Mutating a nanobody against the FUM1 polyketide synthase

A glutamate sits among leucine, isoleucine and aromatic side chains on a largely helical surface of the target, a segment of the highly reducing polyketide synthase FUM1 from the Colletotrichum orbiculare species complex. The binder is a 113-residue nanobody that meets this surface with its three CDR loops and part of its framework. All structures and binding effects here are predicted rather than measured.

Target sequence: MSNEELSRAVRELSSNIVSLQSDETTSFLATHIGKTLCEFQLRREPGLDLQARLTDIGMDSLVSIEIRAWIRQWLGVDLATLENVGSGNLHKLAVTVQKRMMIAKHNSKT

Starting nanobody: DVQLQASGGGSVQAGGSLRLSCVASQNIFSNSRTGWYRQVPGSQRERVALIIDDESYYAGSVEGRFTISRDNAKNSIYLQMNNLKPEDSAVYYCRATGNKLYWGQGTQVTVSS

Backbone model:
């Protein structure tokens, strides 16, 4: 899936608050963030474990800068003020992104 | 569909300079995260220099000696390498992150002591 296709899919998921808050959306985000991290590091992704610690899949300070910029560009979420994207696992990172999308959708209604 | 071509490698004595160039087949660098990586045979490819949001980031081993730059009018990025050391010898690859990840084919840099 290209980044443009992913961005389009995320916009469709975000059009409906029920779909946006679902566990399926969490898993979708976690999977694609994880694939992108593997690409940044030239790693293969056989059996990507969404519960693995980010440091165990190669997250470091430079990778965290690059993935934050990617998330902002293609997923529309700016994590710069949330800084510690390298703690936890892919699932927790995806939940953080998902919550920011829900906050942004709520604010656009008001 | 986007092709990156790296050039400017060669042999130089320690203390010397080289300038690497990477030319893209279309306008990719203005809206992408881009940079240079290097690899010594038998080792993992390492990040050398990146441009993210118009800011430059460097590996500690090259900071102060290498400078990355971008010329969007020429669809190009560059790596100016000064005060080269034998440990800088590697194949250097450029990368662009657009709709997907694009890599150049690499250019060899050899620094003799």
């Amino acid at each position: 899936m290209s980044n443009e296709e992913l961005s389009r899919a995320v916009r469709e998921l975000s059009s409906n608050i029920v779909s946006l808050q679902s566990d399926e959306t969490t898993s979708f985000l976690a999977t694609h963030i994880g694939k992108t991290l593997c690409e940044f590091q030239l790693r293969r992704e056989p059996g990507l474990d969404l519960q693995a610690r980010l440091t165990d899949i190669g997250m470091d300070s430079l990778v965290s800068i690059e993935i934050r910029a990617w998330i902002r560009q293609w997923l529309g979420v700016d994590l710069a003020t949330l800084e510690n994207v390298g703690s936890g696992n892919l699932h927790k990172l995806a939940v953080t992104v998902q919550k920011r999308m829900m906050i942004a959708k709520h604010n656009s209604k008001t | 569909d986007v092709q990156l071509q790296a050039s400017g490698g060669g042999s130089v004595q320690a203390g010397g300079s080289l300038r690497l160039s990477c030319v893209a087949s279309q306008n990719i660098f203005s809206n992408s995260r881009t940079g240079w990586y290097r690899q010594v045979p038998g080792s993992q490819r390492e990040r050398v220099a990146l441009i993210i949001d118009d800011e430059s980031y460097y590996a500690g081993s090259v900071e102060g000696r290498f400078t990355i730059s971008r010329d969007n009018a020429k669809n190009s990025i560059y790596l100016q390498m000064n005060n080269l050391k034998p440990e800088d010898s590697a194949v250097y690859y450029c990368r662009a992150t657009g709709n997907k990840l694009y890599w150049g084919q690499g250019t060899q840099v050899t620094v003799s002591s």

Numbering runs sequentially along each chain, not by an antibody scheme. Each round mutates the template, the best nanobody so far, and is judged against it.

What would you expect leucine 101 to isoleucine, in CDR3, to do to binding?

Result: Probably nothing, so the template stays. Either side chain rests against target Glu39 and Phe40, suggesting that this spot tolerates different hydrophobic shapes.

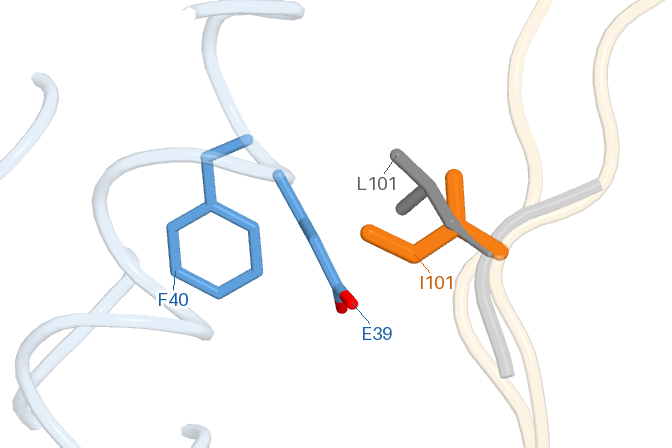
Leucine 101 (old side chain, gray) to isoleucine (new, orange), with target Glu39 and Phe40 in blue. Only one of the repeated predictions is pictured each time, with dashes for its possible hydrogen bonds; some don't hold up in repeat predictions, and the text doesn't count them.

Does the variant with threonine 97 to valine and lysine 100 to arginine, both in CDR3, lose affinity?

Result: No, it is predicted to gain affinity and becomes the template. Binder Val97 settles against target Phe40, which threonine only grazes, while position 100 still just brushes target Asn3. Swapping a hydroxyl for a methyl plausibly suits the aromatic ring, though neither mutation is tested alone.

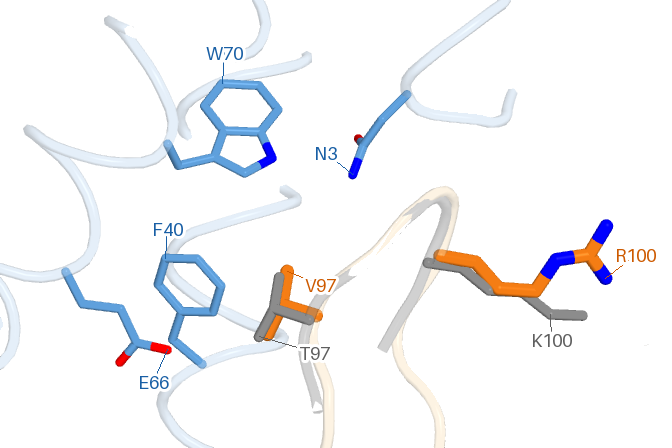
Threonine 97 to valine and lysine 100 to arginine, with target Asn3, Phe40 and Glu66.

How does arginine 33 to asparagine, in CDR1, affect complex formation?

Result: Complex formation is predicted to be favoured, and the mutation is kept. Asparagine gives up packing with target Trp70 and a hydrogen bond to target Gln73. However, binder Arg47 gains a salt bridge to target Glu66 and a hydrogen bond to the target's Phe40 backbone. Removing a long, charged side chain may let its neighbours sit better.

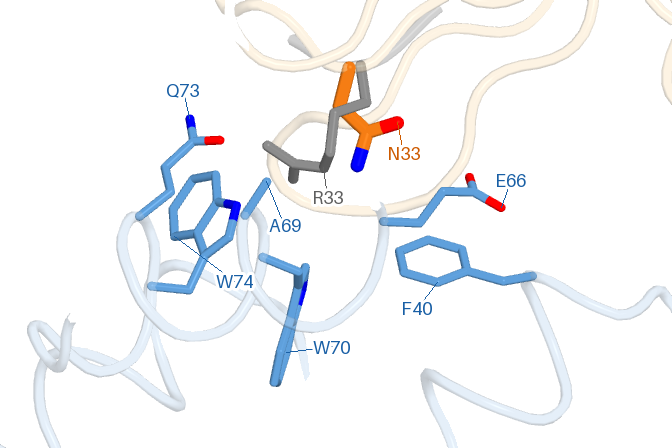
Arginine 33 to asparagine, with target Phe40, Glu66, Trp70 and Gln73.

If built, would a variant with asparagine 99 to alanine, in CDR3, beat the template?

Result: Probably not; it is expected to fall short. Alanine keeps the main-chain hydrogen bond with target Asn3 but loses the bond to the backbone of target Glu4, which likely needs the polar side chain.

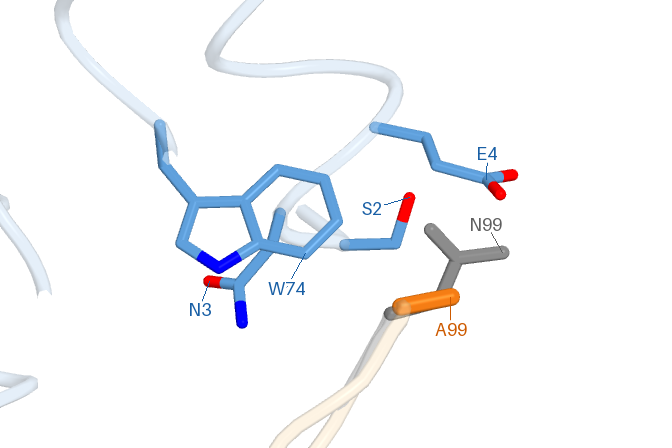
Asparagine 99 to alanine, with target Ser2, Asn3 and Glu4.

Is asparagine 33 to methionine, with serine 56 to threonine in CDR2, favourable or unfavourable for binding?

Result: Neither; the pair is predicted to be neutral and is not kept. Binder Met33 lies against target Phe40, Glu66, Ala69 and Trp70, where asparagine makes little contact, and position 56 stays out of the interface. More contact does not guarantee a gain.

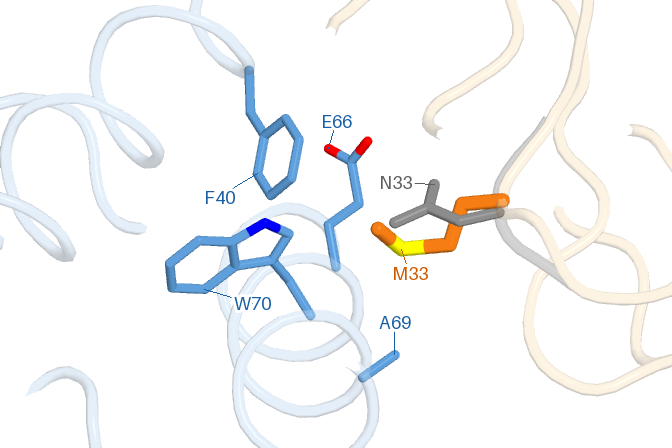
Asparagine 33 to methionine, with target Phe40, Glu66, Ala69 and Trp70.

What should isoleucine 52 to leucine in CDR2, with arginine 95 to glycine in CDR3, do to binding?

Result: They are expected to weaken it. Leucine covers target Ile65 and Glu66 as isoleucine does, but glycine abolishes the salt bridge to Glu66. The lost charge pair is the likelier cause, although this round cannot separate the two.

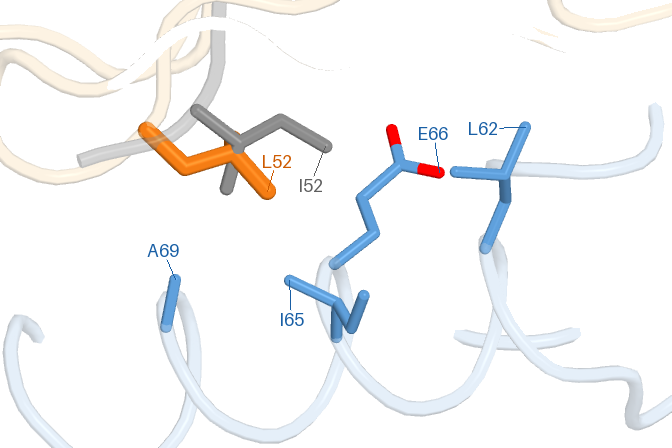
Isoleucine 52 to leucine, with target Leu62, Ile65 and Glu66.

Does pairing asparagine 33 to methionine with threonine 34 to valine, both in CDR1, cost affinity?

Result: No, predicted affinity rises, and both join the template. Binder Met33 contacts target Phe40 and Glu66, while binder Asn31, Arg47 and Val97 regain contact with target Gln73, Leu62 and Phe40, respectively. Position 34 has no lasting target contact before or after. Since the earlier methionine pairing is neutral, valine may help by shaping the loop, but no variant isolates it.

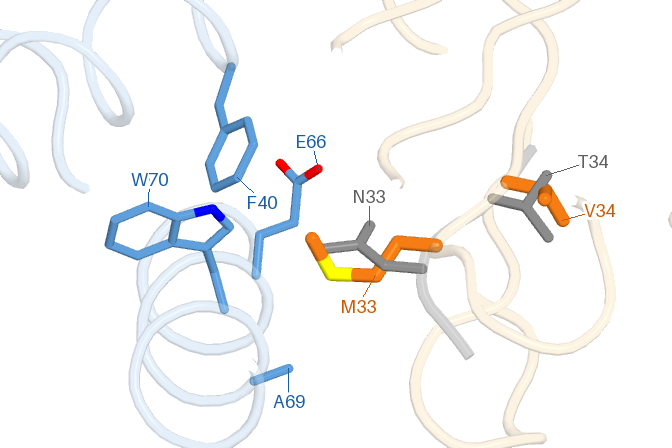
Asparagine 33 to methionine and threonine 34 to valine, with target Phe40 and Glu66.

What do you predict for complex formation after arginine 100 to tyrosine?

Result: It is predicted to be unaffected, so arginine stays. Both side chains lean on target Ser2, suggesting that positive charge is dispensable here.

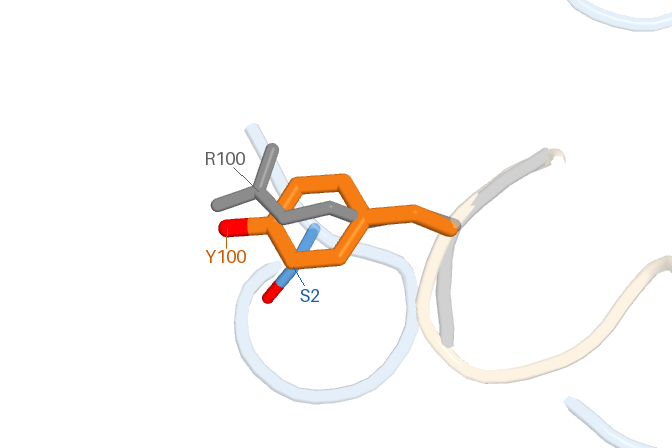
Arginine 100 to tyrosine, with target Ser2.

Would asparagine 31 to threonine in CDR1, plus arginine 95 to phenylalanine, outdo the template?

Result: Probably not; modelled binding is weaker. Binder position 31 loses its backbone hydrogen bond to target Gln73, and phenylalanine merely skims target Glu66, with no charge to pair. Either loss could matter.

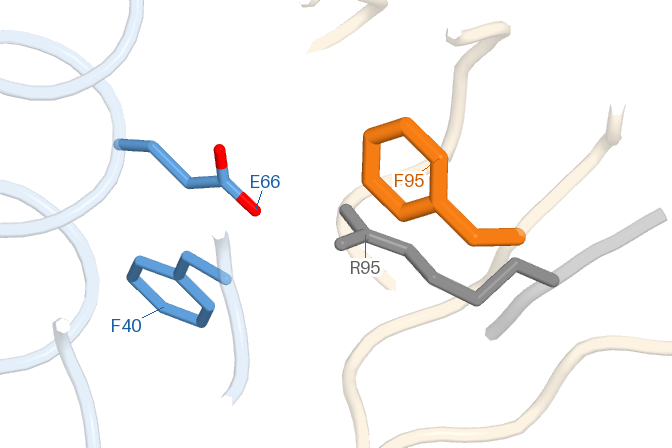
Arginine 95 to phenylalanine, with target Phe40 and Glu66.

Is aspartate 53 to leucine in CDR2, with glycine 98 to arginine in CDR3, favourable or unfavourable?

Result: Strongly unfavourable, by prediction. Leucine trades the salt bridge with target Arg72 for contact with target Ala69. Binder position 98 keeps its backbone bond to target Asn3, but neighbouring Asn99 loses hydrogen bonds to target Ser2 and Asn3, so both loops may suffer.

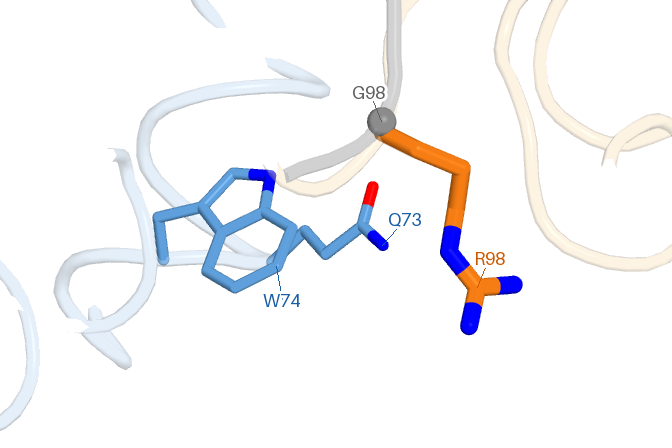
Glycine 98 to arginine, with target Gln73 and Trp74.

What, if anything, would leucine 101 to asparagine do to binding strength?

Result: It is expected to lower it. The smaller, polar side chain hardly reaches target Glu39, and binder Arg95 exchanges its salt bridge with target Glu66 for a hydrogen bond to the Glu39 backbone. Hydrophobic bulk here may help position that arginine.

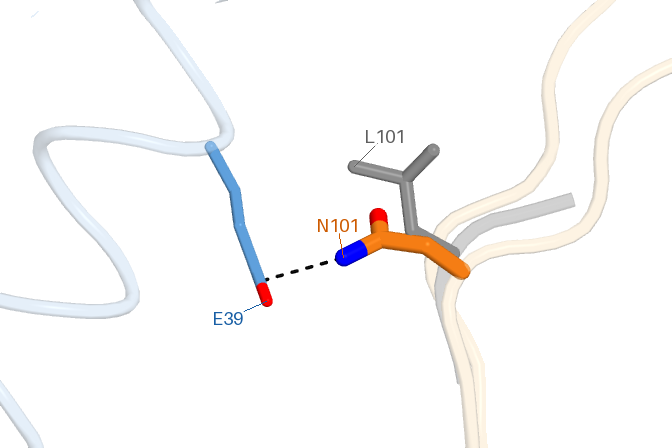
Leucine 101 to asparagine, with target Glu39.

Does the variant with methionine 33 to phenylalanine and asparagine 99 to aspartate lose affinity?

Result: Yes, computed affinity drops. The ring meets target Ala69 and Trp70 but abandons target Phe40. Aspartate preserves the hydrogen bonds of asparagine yet brings a negative charge close to target Glu4. Repulsion, shifted packing or both could be responsible.

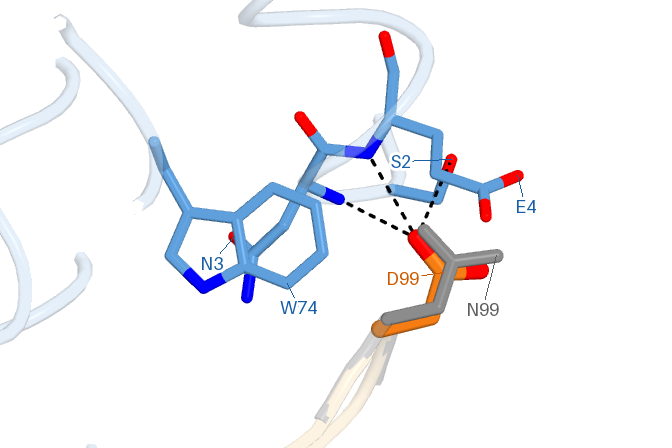
Asparagine 99 to aspartate, with target Ser2, Asn3 and Glu4.

How does complex formation respond to isoleucine 52 to histidine?

Result: It is predicted to be strongly disfavoured. Histidine touches target Ala69 and hydrogen bonds to target Arg72, but no longer covers target Ile65 and Glu66. Binder Tyr57 also leaves target Leu62. This stretch of helix appears to prefer an aliphatic partner.

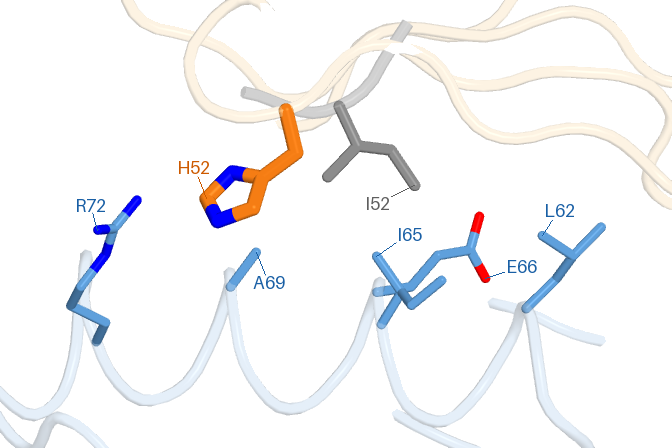
Isoleucine 52 to histidine, with target Ile65, Glu66, Ala69 and Arg72.

Would arginine 95 to leucine, on its own, beat the template?

Result: Probably not; it is expected to fall far short. Leucine makes no stable target contact, and the salt bridge to target Glu66 disappears. Binder Tyr37 hydrogen bonds to that glutamate instead, but a neutral donor apparently cannot replace the positive charge.

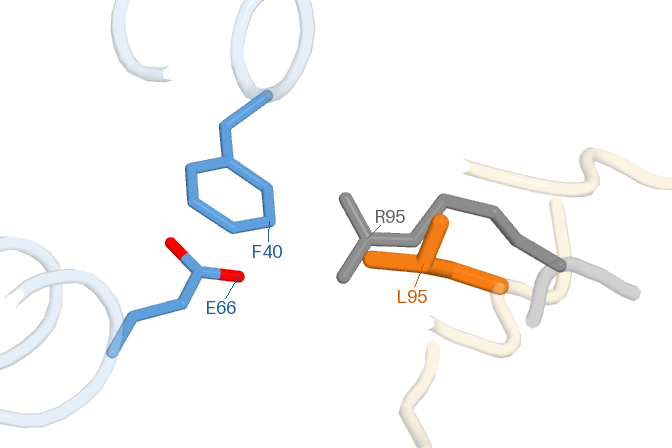
Arginine 95 to leucine, with target Phe40 and Glu66.

Is asparagine 99 to glutamine favourable or unfavourable?

Result: Unfavourable, as modelled. Glutamine retains the main-chain pairing with target Asn3 but loses the hydrogen bonds to target Ser2 and the Asn3 and Glu4 backbone. Its extra methylene probably carries the amide out of position.

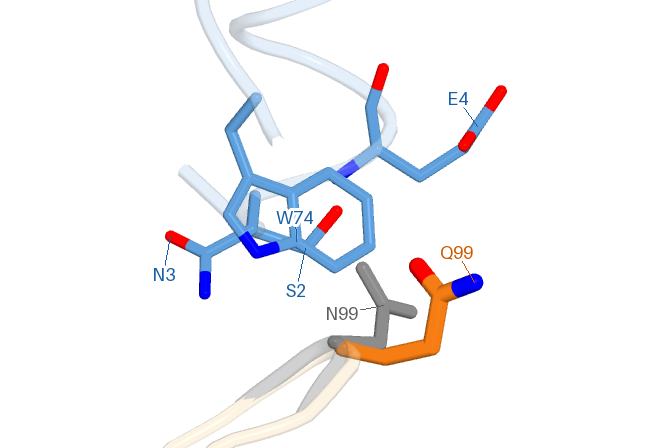
Asparagine 99 to glutamine, with target Ser2, Asn3 and Glu4.

What would you expect from aspartate 53 to serine together with arginine 95 to methionine?

Result: Much weaker predicted binding. Serine reduces the salt bridge with target Arg72 to a hydrogen bond, and methionine lets go of target Glu66. Both charge pairs vanish together, so their shares of the loss are unknown.

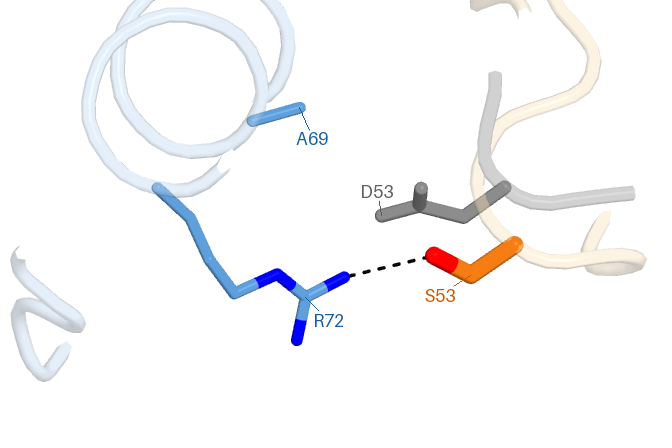
Aspartate 53 to serine, with target Ala69 and Arg72.

Is affinity lost with aspartate 53 to tyrosine and valine 97 to methionine?

Result: Yes, a loss is predicted. Tyrosine lies against target Ala69 and Arg72 without the salt bridge, while methionine keeps target Phe40 and also reaches Trp70. The added packing may not repay the missing charge pair.

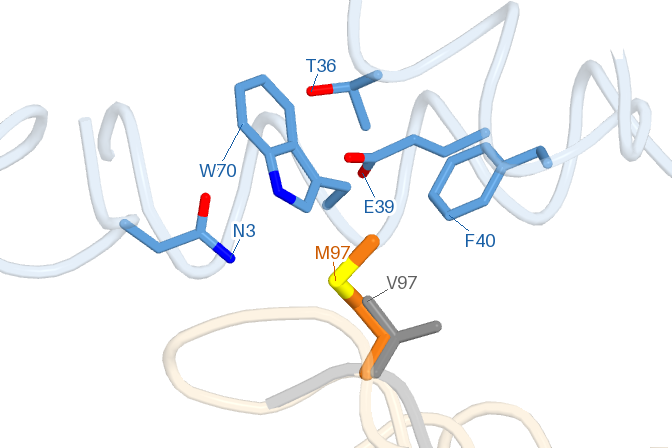
Valine 97 to methionine, with target Phe40 and Trp70.

What do valine 97 to tyrosine and glycine 98 to leucine do to complex formation?

Result: It is predicted to be heavily disfavoured. Tyrosine adds hydrogen bonds to target Asn3 and Trp70, but position 98 loses its backbone bond to Asn3. Binder Asn31, Leu50 and Asn99 also lose contacts with target Gln73, Leu62 and Ser2, respectively. The combined bulk may displace the loop.

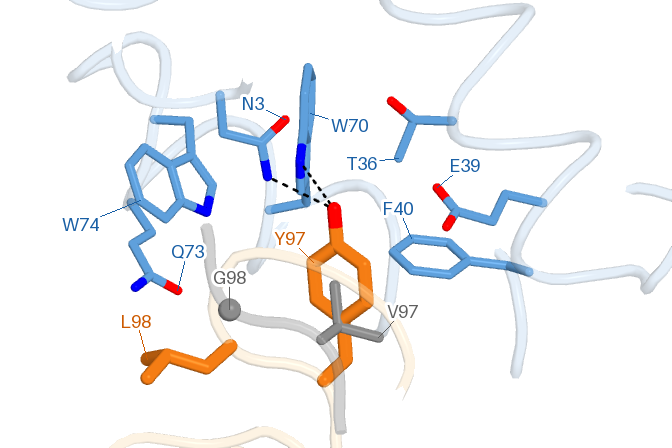
Valine 97 to tyrosine and glycine 98 to leucine, with target Asn3, Phe40 and Trp70.

Would a nanobody with asparagine 99 to tyrosine and arginine 100 to threonine surpass the template?

Result: Probably not; computed binding is far weaker. Tyrosine reaches target Trp74 but sacrifices asparagine's side-chain hydrogen bonds to target Ser2, Asn3 and Glu4, and threonine gives up the packing against Ser2. This fits the other mutations at position 99, though threonine may contribute.

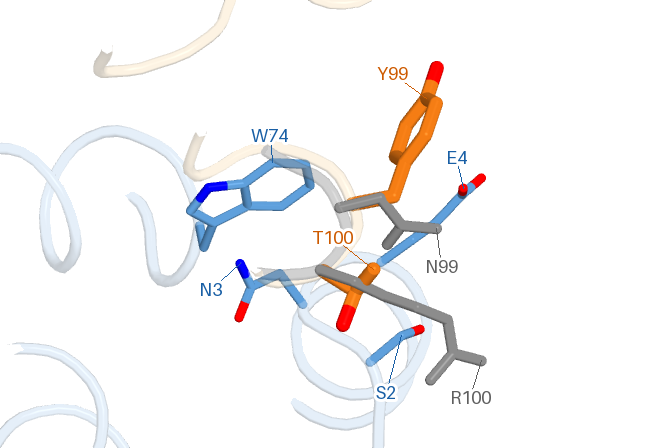
Asparagine 99 to tyrosine and arginine 100 to threonine, with target Ser2, Asn3, Glu4 and Trp74.

The best design overall carries arginine 33 to methionine, threonine 34 to valine, threonine 97 to valine and lysine 100 to arginine. It is predicted to bind far better than the starting nanobody, with moderate confidence in the modelled interface.

Final nanobody: DVQLQASGGGSVQAGGSLRLSCVASQNIFSNSMVGWYRQVPGSQRERVALIIDDESYYAGSVEGRFTISRDNAKNSIYLQMNNLKPEDSAVYYCRAVGNRLYWGQGTQVTVSS

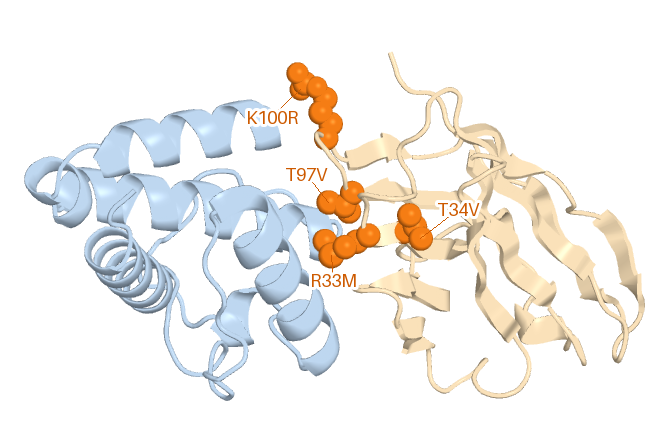
The final complex, with the target pale blue, the binder pale orange and side chains that differ from the start as orange spheres.

What does this target want from a binder?

The predictions favour matched charges amid hydrophobic packing. Binder Arg95 pairs with target Glu66, and binder Asp53 with target Arg72. Every variant lacking either fares worse, although Asp53 is never mutated alone. Aliphatic binder side chains suit the surrounding surface: isoleucine at 52 against target Ile65, leucine or isoleucine at 101 against target Glu39, and valine at 97 and methionine at 33 against target Phe40, the methionine accompanied by binder Val34. At the target's N-terminal end, they favour binder Gly98 and the short, neutral amide of Asn99, while position 100 accepts arginine or tyrosine.

They argue against arginine at binder position 33, histidine at 52, asparagine at 101, bulky residues around 98, and a shorter, longer or acidic side chain at 99. Above all, they discourage giving up either salt bridge for extra packing.